# Shaping a nanobody for a bacterial transcriptional regulator

The target is a bacterial transcriptional regulator: MSIRCEVTIRLDKCALFFKALSDETRRKIIELLKKQEMCVSEIVDNFSMAQPSITHHLSILKNAGLVDCKKVGKQVYYFVDCCCLEDCCKEIMKRFEVNL

The starting nanobody, numbered sequentially rather than by an antibody scheme: QVQLQESGGGLVQAGGSLRLSCAASGSISSFRFVDWDRQAPGKQRELVATISSRGRLNYADSVKGRFTISRDNAKNTVYLQMNSLKPEDTAVYYCNALIRTSSGKLSDYWGQGTQVTVSS

Folding the sequences together gives this model.
Amino acid sequence: MSIRCEVTIRLDKCALFFKALSDETRRKIIELLKKQEMCVSEIVDNFSMAQPSITHHLSILKNAGLVDCKKVGKQVYYFVDCCCLEDCCKEIMKRFEVNL
Amino acid sequence: QVQLQESGGGLVQAGGSLRLSCAASGSISSFRFVDWDRQAPGKQRELVATISSRGRLNYADSVKGRFTISRDNAKNTVYLQMNSLKPEDTAVYYCNALIRTSSGKLSDYWGQGTQVTVSS
């Protein structure tokens, strides 16, 4: 079951978001998926690493609520779904008394 | 609340054409994926065609070149144009959509199905 954005986001969820984004490969995967839904093999084609490594990165992104997936026939397509990030950023700014 | 309504099914002669429509009503923000499936009597439901919000297209091998999926975002409607119909295309056709509602929730919705019958 994928993690989807909820109205109330807690700091531990925000930690997962920022941990997921700290890795350069995961940031590049996000940039690819912003442009187009992709299956794992399509994502792998953009990197010089093995498919299990890409699949591991995708699982981290999915668990953090940054991407989700849908099965279409025999393929699983990943796409960006990060509606909770705004809430996490707002909570951090609130705690540090930063006004926007 | 979100509802899907299929239309456009019916009886057609082999070689003919039909256009199916799947219209969403309610407070939706976006279609993420829309699938057309079909189920013939005594057979398992199978994927026919898919369209995504970013333009990803997928077709079953049995319909490639004959069927075209498309959408009209202004009408919240997805179409399946079915050309060169064969008796083996006879089935109930279902619309399934992954929809983000106005509240931000992303969920699957199913239509009731529409019968397509192709006579020889």

All structures and binding outcomes here are predictions, with no measured affinity behind them.

## The CDR1 and CDR2 face

Problem: What does F33K+S53T, in the nanobody's CDR1 and CDR2, do to the starting design?

Solution: It is predicted to impair binding. F33 lay against target E37, K70, V72 and F79, and S53 hydrogen-bonded to E37, but the variant cannot be placed reliably. Lysine may suit the ring's partly hydrophobic site poorly, though either substitution could be responsible.

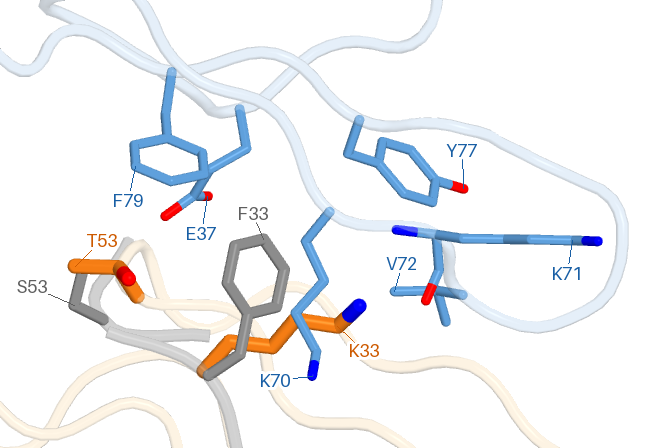
F33K+S53T on the earlier pose near target E37, K70, V72 and F79, with old side chains gray, new ones orange and target residues blue. Throughout, dashed lines are the polar contacts of just the one model drawn; the text goes by what most predictions agree on, which may be fewer bonds.

Problem: How does S52H in CDR2 fare?

Solution: This variant is less likely to bind, by the model. S52 sat against target E37 and hydrogen-bonded to it; with histidine, the pose is uncertain. The ring may be too large for that space.

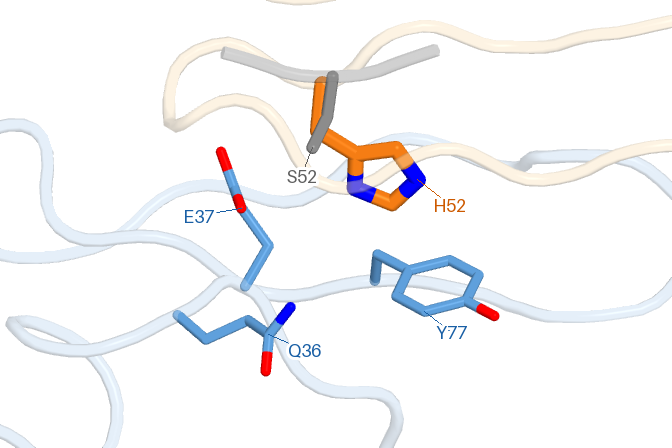
S52H beside target Q36, E37 and Y77.

Problem: What follows from R32G+L98I, in CDR1 and CDR3?

Solution: The pair is expected to hurt. R32 formed a salt bridge with target E37, and both R32 and L98 touched target F79. No dependable pose emerges, and the loss of one side chain cannot be separated from the reshaping of the other.

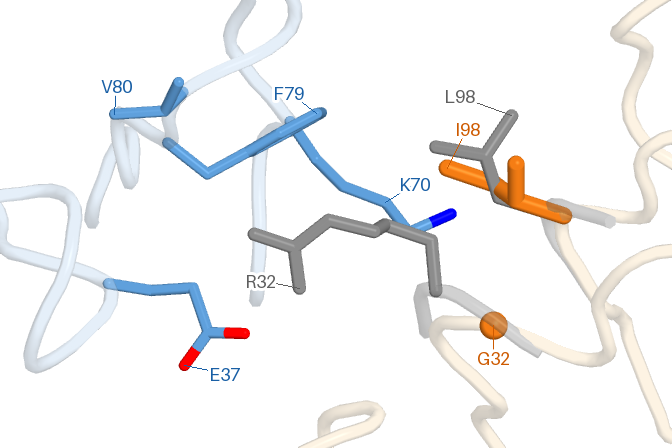
R32G+L98I on the earlier pose, near target E37 and F79.

Problem: What happens with R54L in CDR2?

Solution: It is predicted to improve binding and becomes the best design so far. Leucine keeps arginine's contact with target Q36 and E37, though a backbone hydrogen bond to E37 disappears. The contacts do not explain the gain; perhaps a shorter, uncharged side chain settles here more easily.

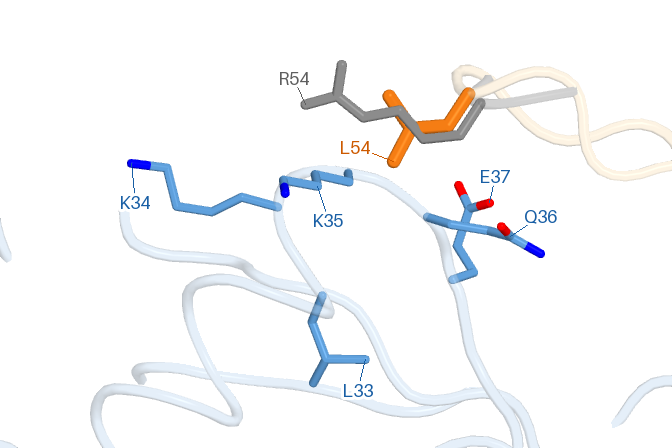
R54L beside target K35, Q36 and E37.

Problem: Building on R54L, what does R32I+S53R do?

Solution: It is predicted to be neutral and is not kept. I32 still touches target F79 but gives up the salt bridge to target E37. R53, like serine, only grazes E37, while binder S52 gains contact with it. The bridge seems dispensable, at least in this combination.

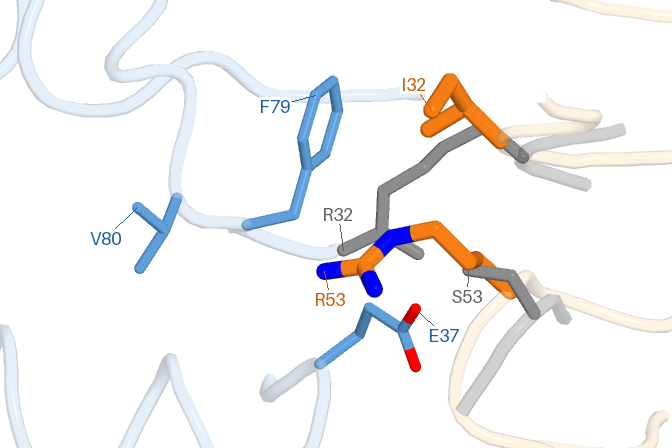
R32I+S53R near target E37 and F79.

Problem: What about S52K, a positive charge in CDR2?

Solution: It is expected to reduce affinity sharply. Serine hydrogen-bonded to target E37, whereas the lysine variant has no trustworthy pose. Together with S52H, this suggests that small size matters more here than complementary charge.

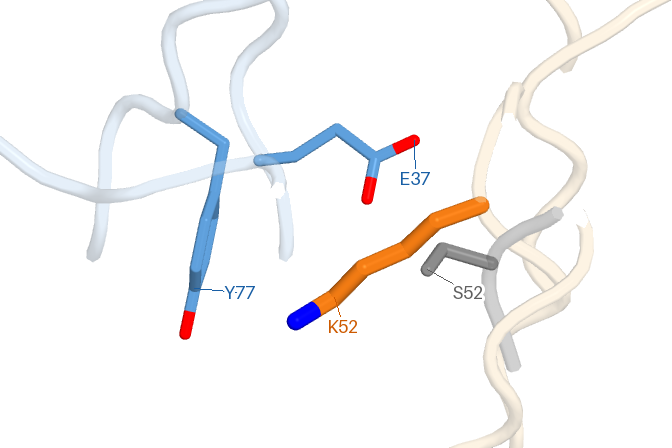
S52K beside target E37 and Y77.

## Across the three loops

Problem: How does L106Y in CDR3 compare with the best design so far?

Solution: It is expected neither to help nor to hurt, so leucine stays. Tyrosine keeps the contact with target F79 and also reaches target D81. There seems to be room for a ring, but no reward.

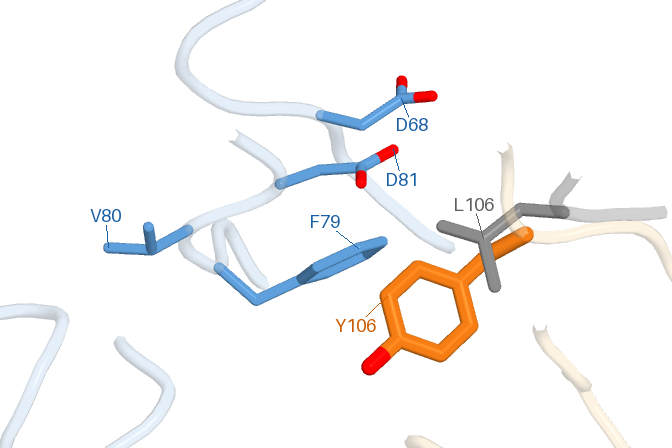
L106Y near target F79 and D81.

Problem: What if two arginines change together, in R32Y+R56N?

Solution: The variant is far less likely to bind, by the model, and its placement is unresolved. R32 bridged to target E37. R56 bridged to target E42, hydrogen-bonded to the E37 backbone and leaned on Y77. Removing both charges from an acidic patch may be too much, although the new shapes could also matter.

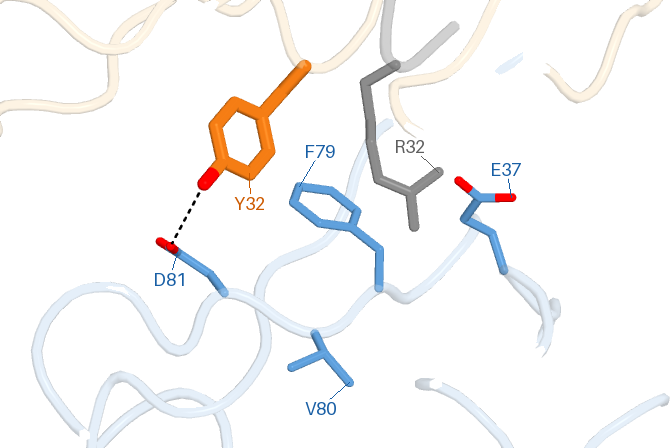
R32Y near target E37 and F79.

Problem: What comes of the chemically conservative F33Y+R100K?

Solution: It is predicted to be strongly deleterious. F33 nestled among target E37, K70, V72 and F79, and R100 paired with target D81; the variant has no reliable pose. An added hydroxyl might crowd the ring's site, or lysine might pair less well, but neither is tested alone.

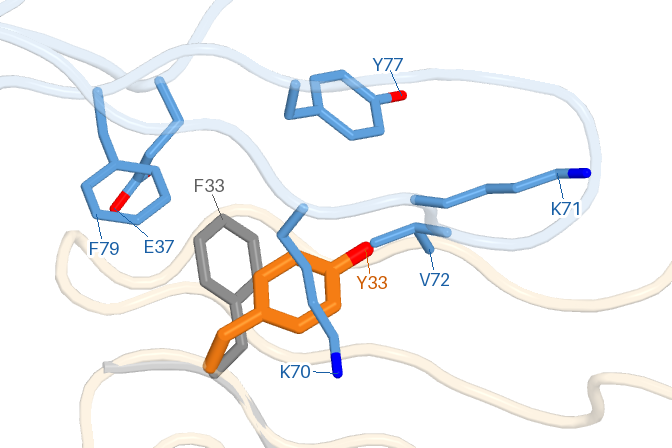
F33Y on the earlier pose, among target E37, K70, V72 and F79.

Problem: How does F33R+L54H fare?

Solution: It is expected to hurt greatly. The model cannot settle on a complex once the F33 ring and the leucine against target Q36 and E37 are replaced. Arginine near target K70 could be repelled, though histidine may share the blame.

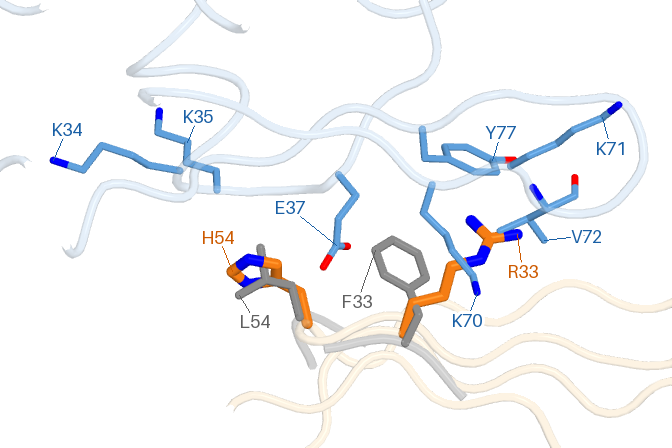
F33R+L54H on the earlier pose, near target E37, K70 and V72.

Problem: What does R56Y do on its own?

Solution: It is predicted to impair binding severely. Arginine engaged target E37, E42 and Y77, while tyrosine leaves the pose in doubt. A bulky, rigid phenol may fit poorly where a flexible side chain lay.

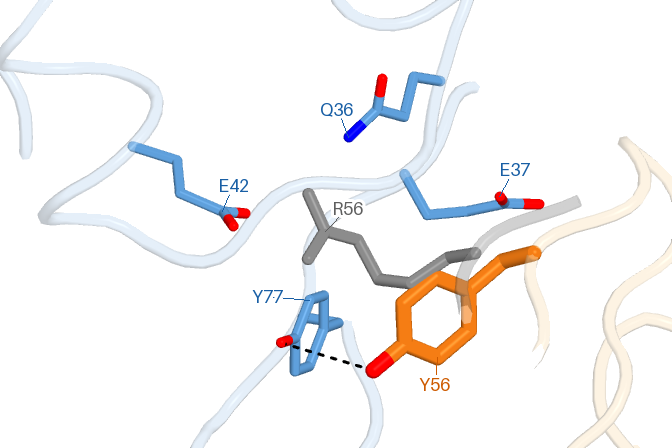
R56Y beside target E37, E42 and Y77.

## The CDR3 loop

Problem: What is the effect of S107G+Y109F, late in CDR3?

Solution: The pair is expected to enhance affinity and is carried forward. Neither old residue touched the target consistently. Now F109 and binder W110 rest against target M1, and G107 brushes target S2, I3 and R4. Binder L106 and D108 form backbone-to-backbone hydrogen bonds with target R4 and S2 respectively, while D108 loses its salt bridge to target K70.

Glycine's flexibility may let the loop lie along the target's N-terminus, and phenylalanine suits a nonpolar methionine. Their separate contributions are unknown.

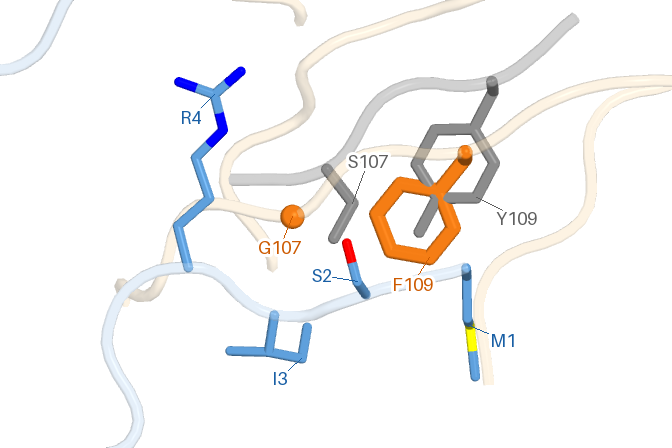
S107G+Y109F beside target M1, S2, I3 and R4.

Problem: In this new setting, what does L106I do?

Solution: It is expected to reduce affinity greatly. Isoleucine keeps leucine's backbone bond to target R4 and its contacts with F79 and D81. Elsewhere, binder R32 loses target E37 and framework L47 loses target V72. Branching close to the backbone may strain the loop, but the local contacts do not explain the drop.

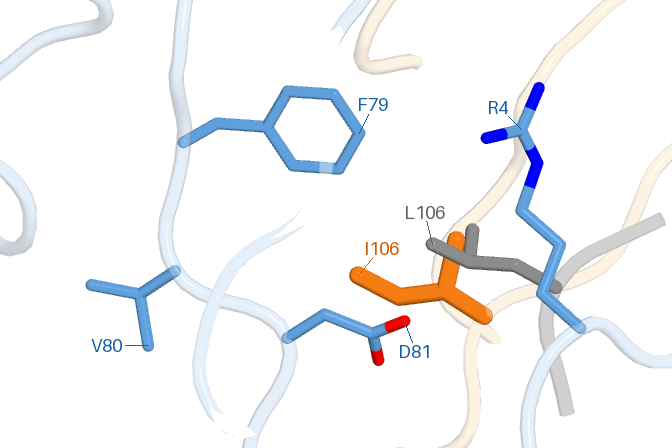
L106I near target R4, F79 and D81.

## CDR2 and its neighbouring loops

Problem: What does the polar substitution L54N bring?

Solution: It is predicted to be neutral, and L54 remains. Asparagine keeps the contacts with target Q36 and E37, adding a hydrogen bond to Q36 and one through its backbone to E37. Binder S53, N58 and F109 gain contacts too, but R32 and L47 lose the same ones as with L106I. Those losses therefore need not be costly, and position 54 apparently need not be hydrophobic.

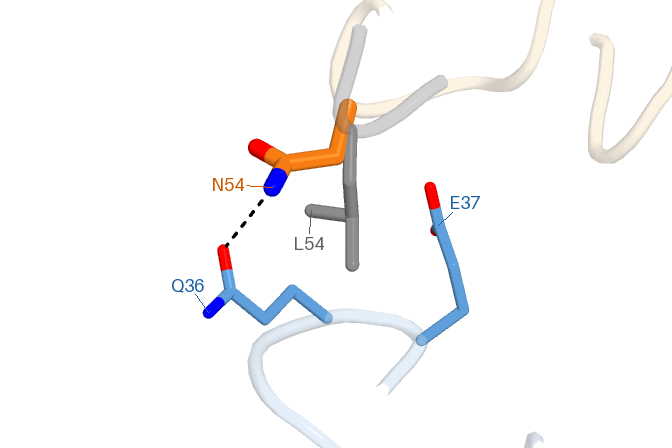
L54N beside target Q36 and E37, with the earlier binder laid onto the new pose.

Problem: How does N58Y in CDR2 perform?

Solution: It is expected to help and becomes the best design so far. Asparagine touched target V72, whereas tyrosine covers both V72 and G73. A broad ring plausibly suits the exposed surface of a valine and a glycine.

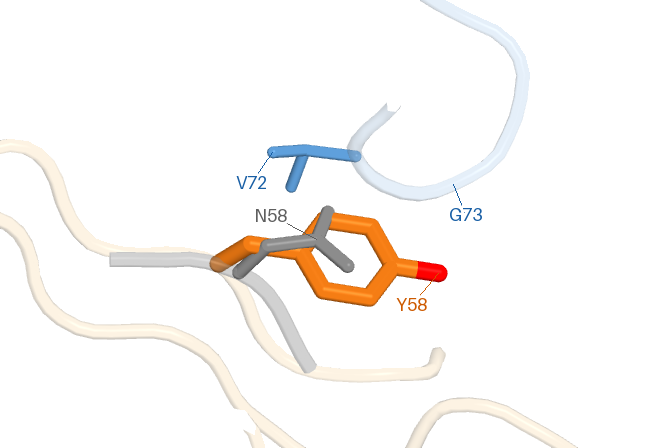
N58Y beside target V72 and G73.

Problem: With Y58 in place, what does D35T+R56Y do?

Solution: The variant is much less likely to bind, by the model. T35 only skims target K70, where aspartate made a salt bridge. Y56 still touches target Y77 but loses arginine's polar bonds to E37, E42 and Y77. The binder shifts, and Y58 leaves target V72 and G73, although binder N96, L98 and D108 pick up K70. Since R56Y was already unfavorable alone, the cost of D35T is unclear.

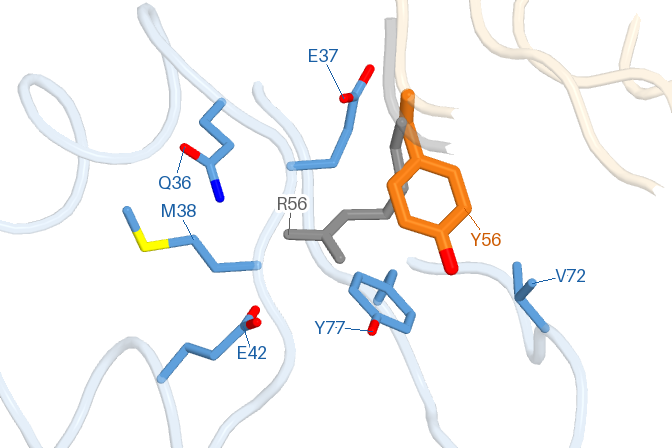
R56Y near target E37, E42, V72 and Y77.

Problem: What about S53I+R56H, both in CDR2?

Solution: The pair is predicted to leave binding about unchanged and is not adopted. I53 loses serine's faint contact with target E37. H56 rests on target Y77 without arginine's hydrogen bonds or its salt bridge to target E42. Those bonds thus seem replaceable here, so tyrosine's trouble may lie in its size.

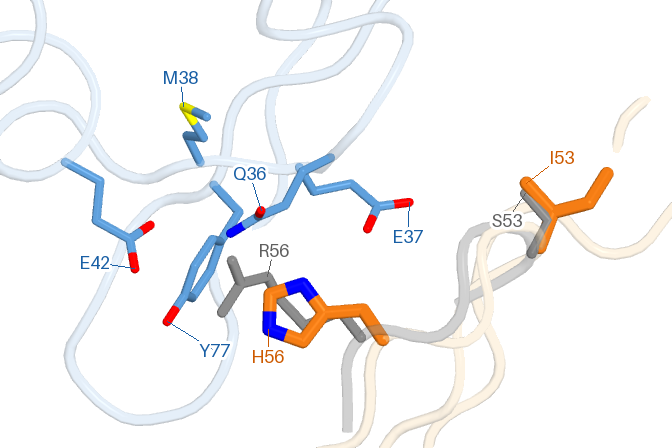
S53I+R56H near target E37, E42 and Y77.

Problem: What results from F33Q+Y58N?

Solution: It is predicted to be highly deleterious, with no clear pose. Amides replace the F33 ring, which lay against target E37, K70 and F79, and the Y58 ring over V72 and G73. Earlier designs held a pose with N58, which casts suspicion on F33Q without isolating it.

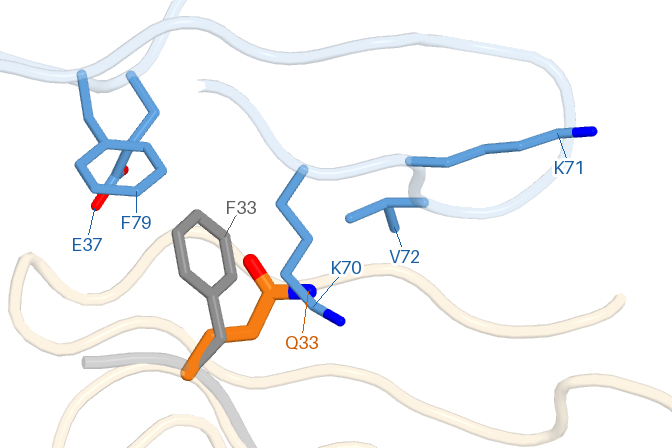
F33Q on the earlier pose, near target E37, K70 and F79.

Problem: How does S53K+R100Y, in CDR2 and CDR3, compare?

Solution: It is predicted to improve binding and is kept. K53, like serine, only grazes target E37. Y100 trades arginine's salt bridge with target D81 for hydrogen bonds to D81 and the V80 backbone. Binder S52 and L54 gain contacts with target E37, and L98 with K70. Tyrosine's bonds may help position CDR3, but lysine could contribute by bringing charge near the glutamate.

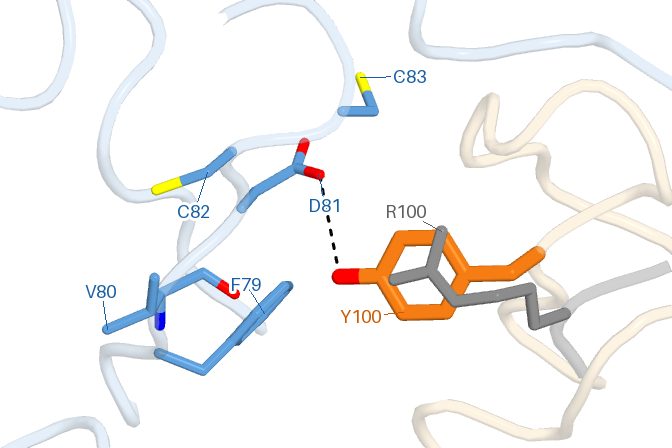
R100Y beside target V80 and D81.

## The whole interface

The best design overall carries S53K+R54L+N58Y+R100Y+S107G+Y109F and is far more likely to bind than the start, by the model: QVQLQESGGGLVQAGGSLRLSCAASGSISSFRFVDWDRQAPGKQRELVATISKLGRLYYADSVKGRFTISRDNAKNTVYLQMNSLKPEDTAVYYCNALIYTSSGKLGDFWGQGTQVTVSS

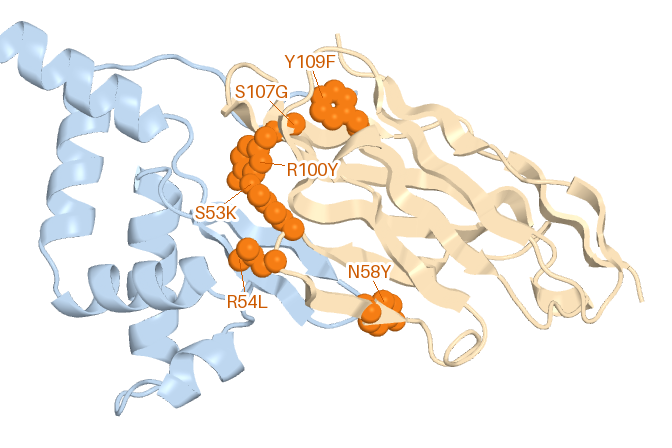
The final complex, with the target pale blue, the binder pale orange and side chains that differ from the start as orange spheres.

The predictions favor a core with binder F33 among target E37, K70, V72 and F79, a small S52 hydrogen-bonding to E37, and D35 paired with K70. Around it, they favor leucine or asparagine at 54 against target Q36 and E37, and tyrosine at 58 over V72 and G73. R32 and R56 meet the target's glutamates, though I32 and H56 are each tolerated alongside a substitution at 53.

In CDR3, they favor G107 with F109 along the target's N-terminus, L106 against R4 and F79, and Y100 by V80 and D81, tested only with K53.

They argue against large side chains at 52, tyrosine at 56 and isoleucine at 106. Replacing F33 also looks risky: every variant that did so is predicted to bind less well, although each carried a second substitution.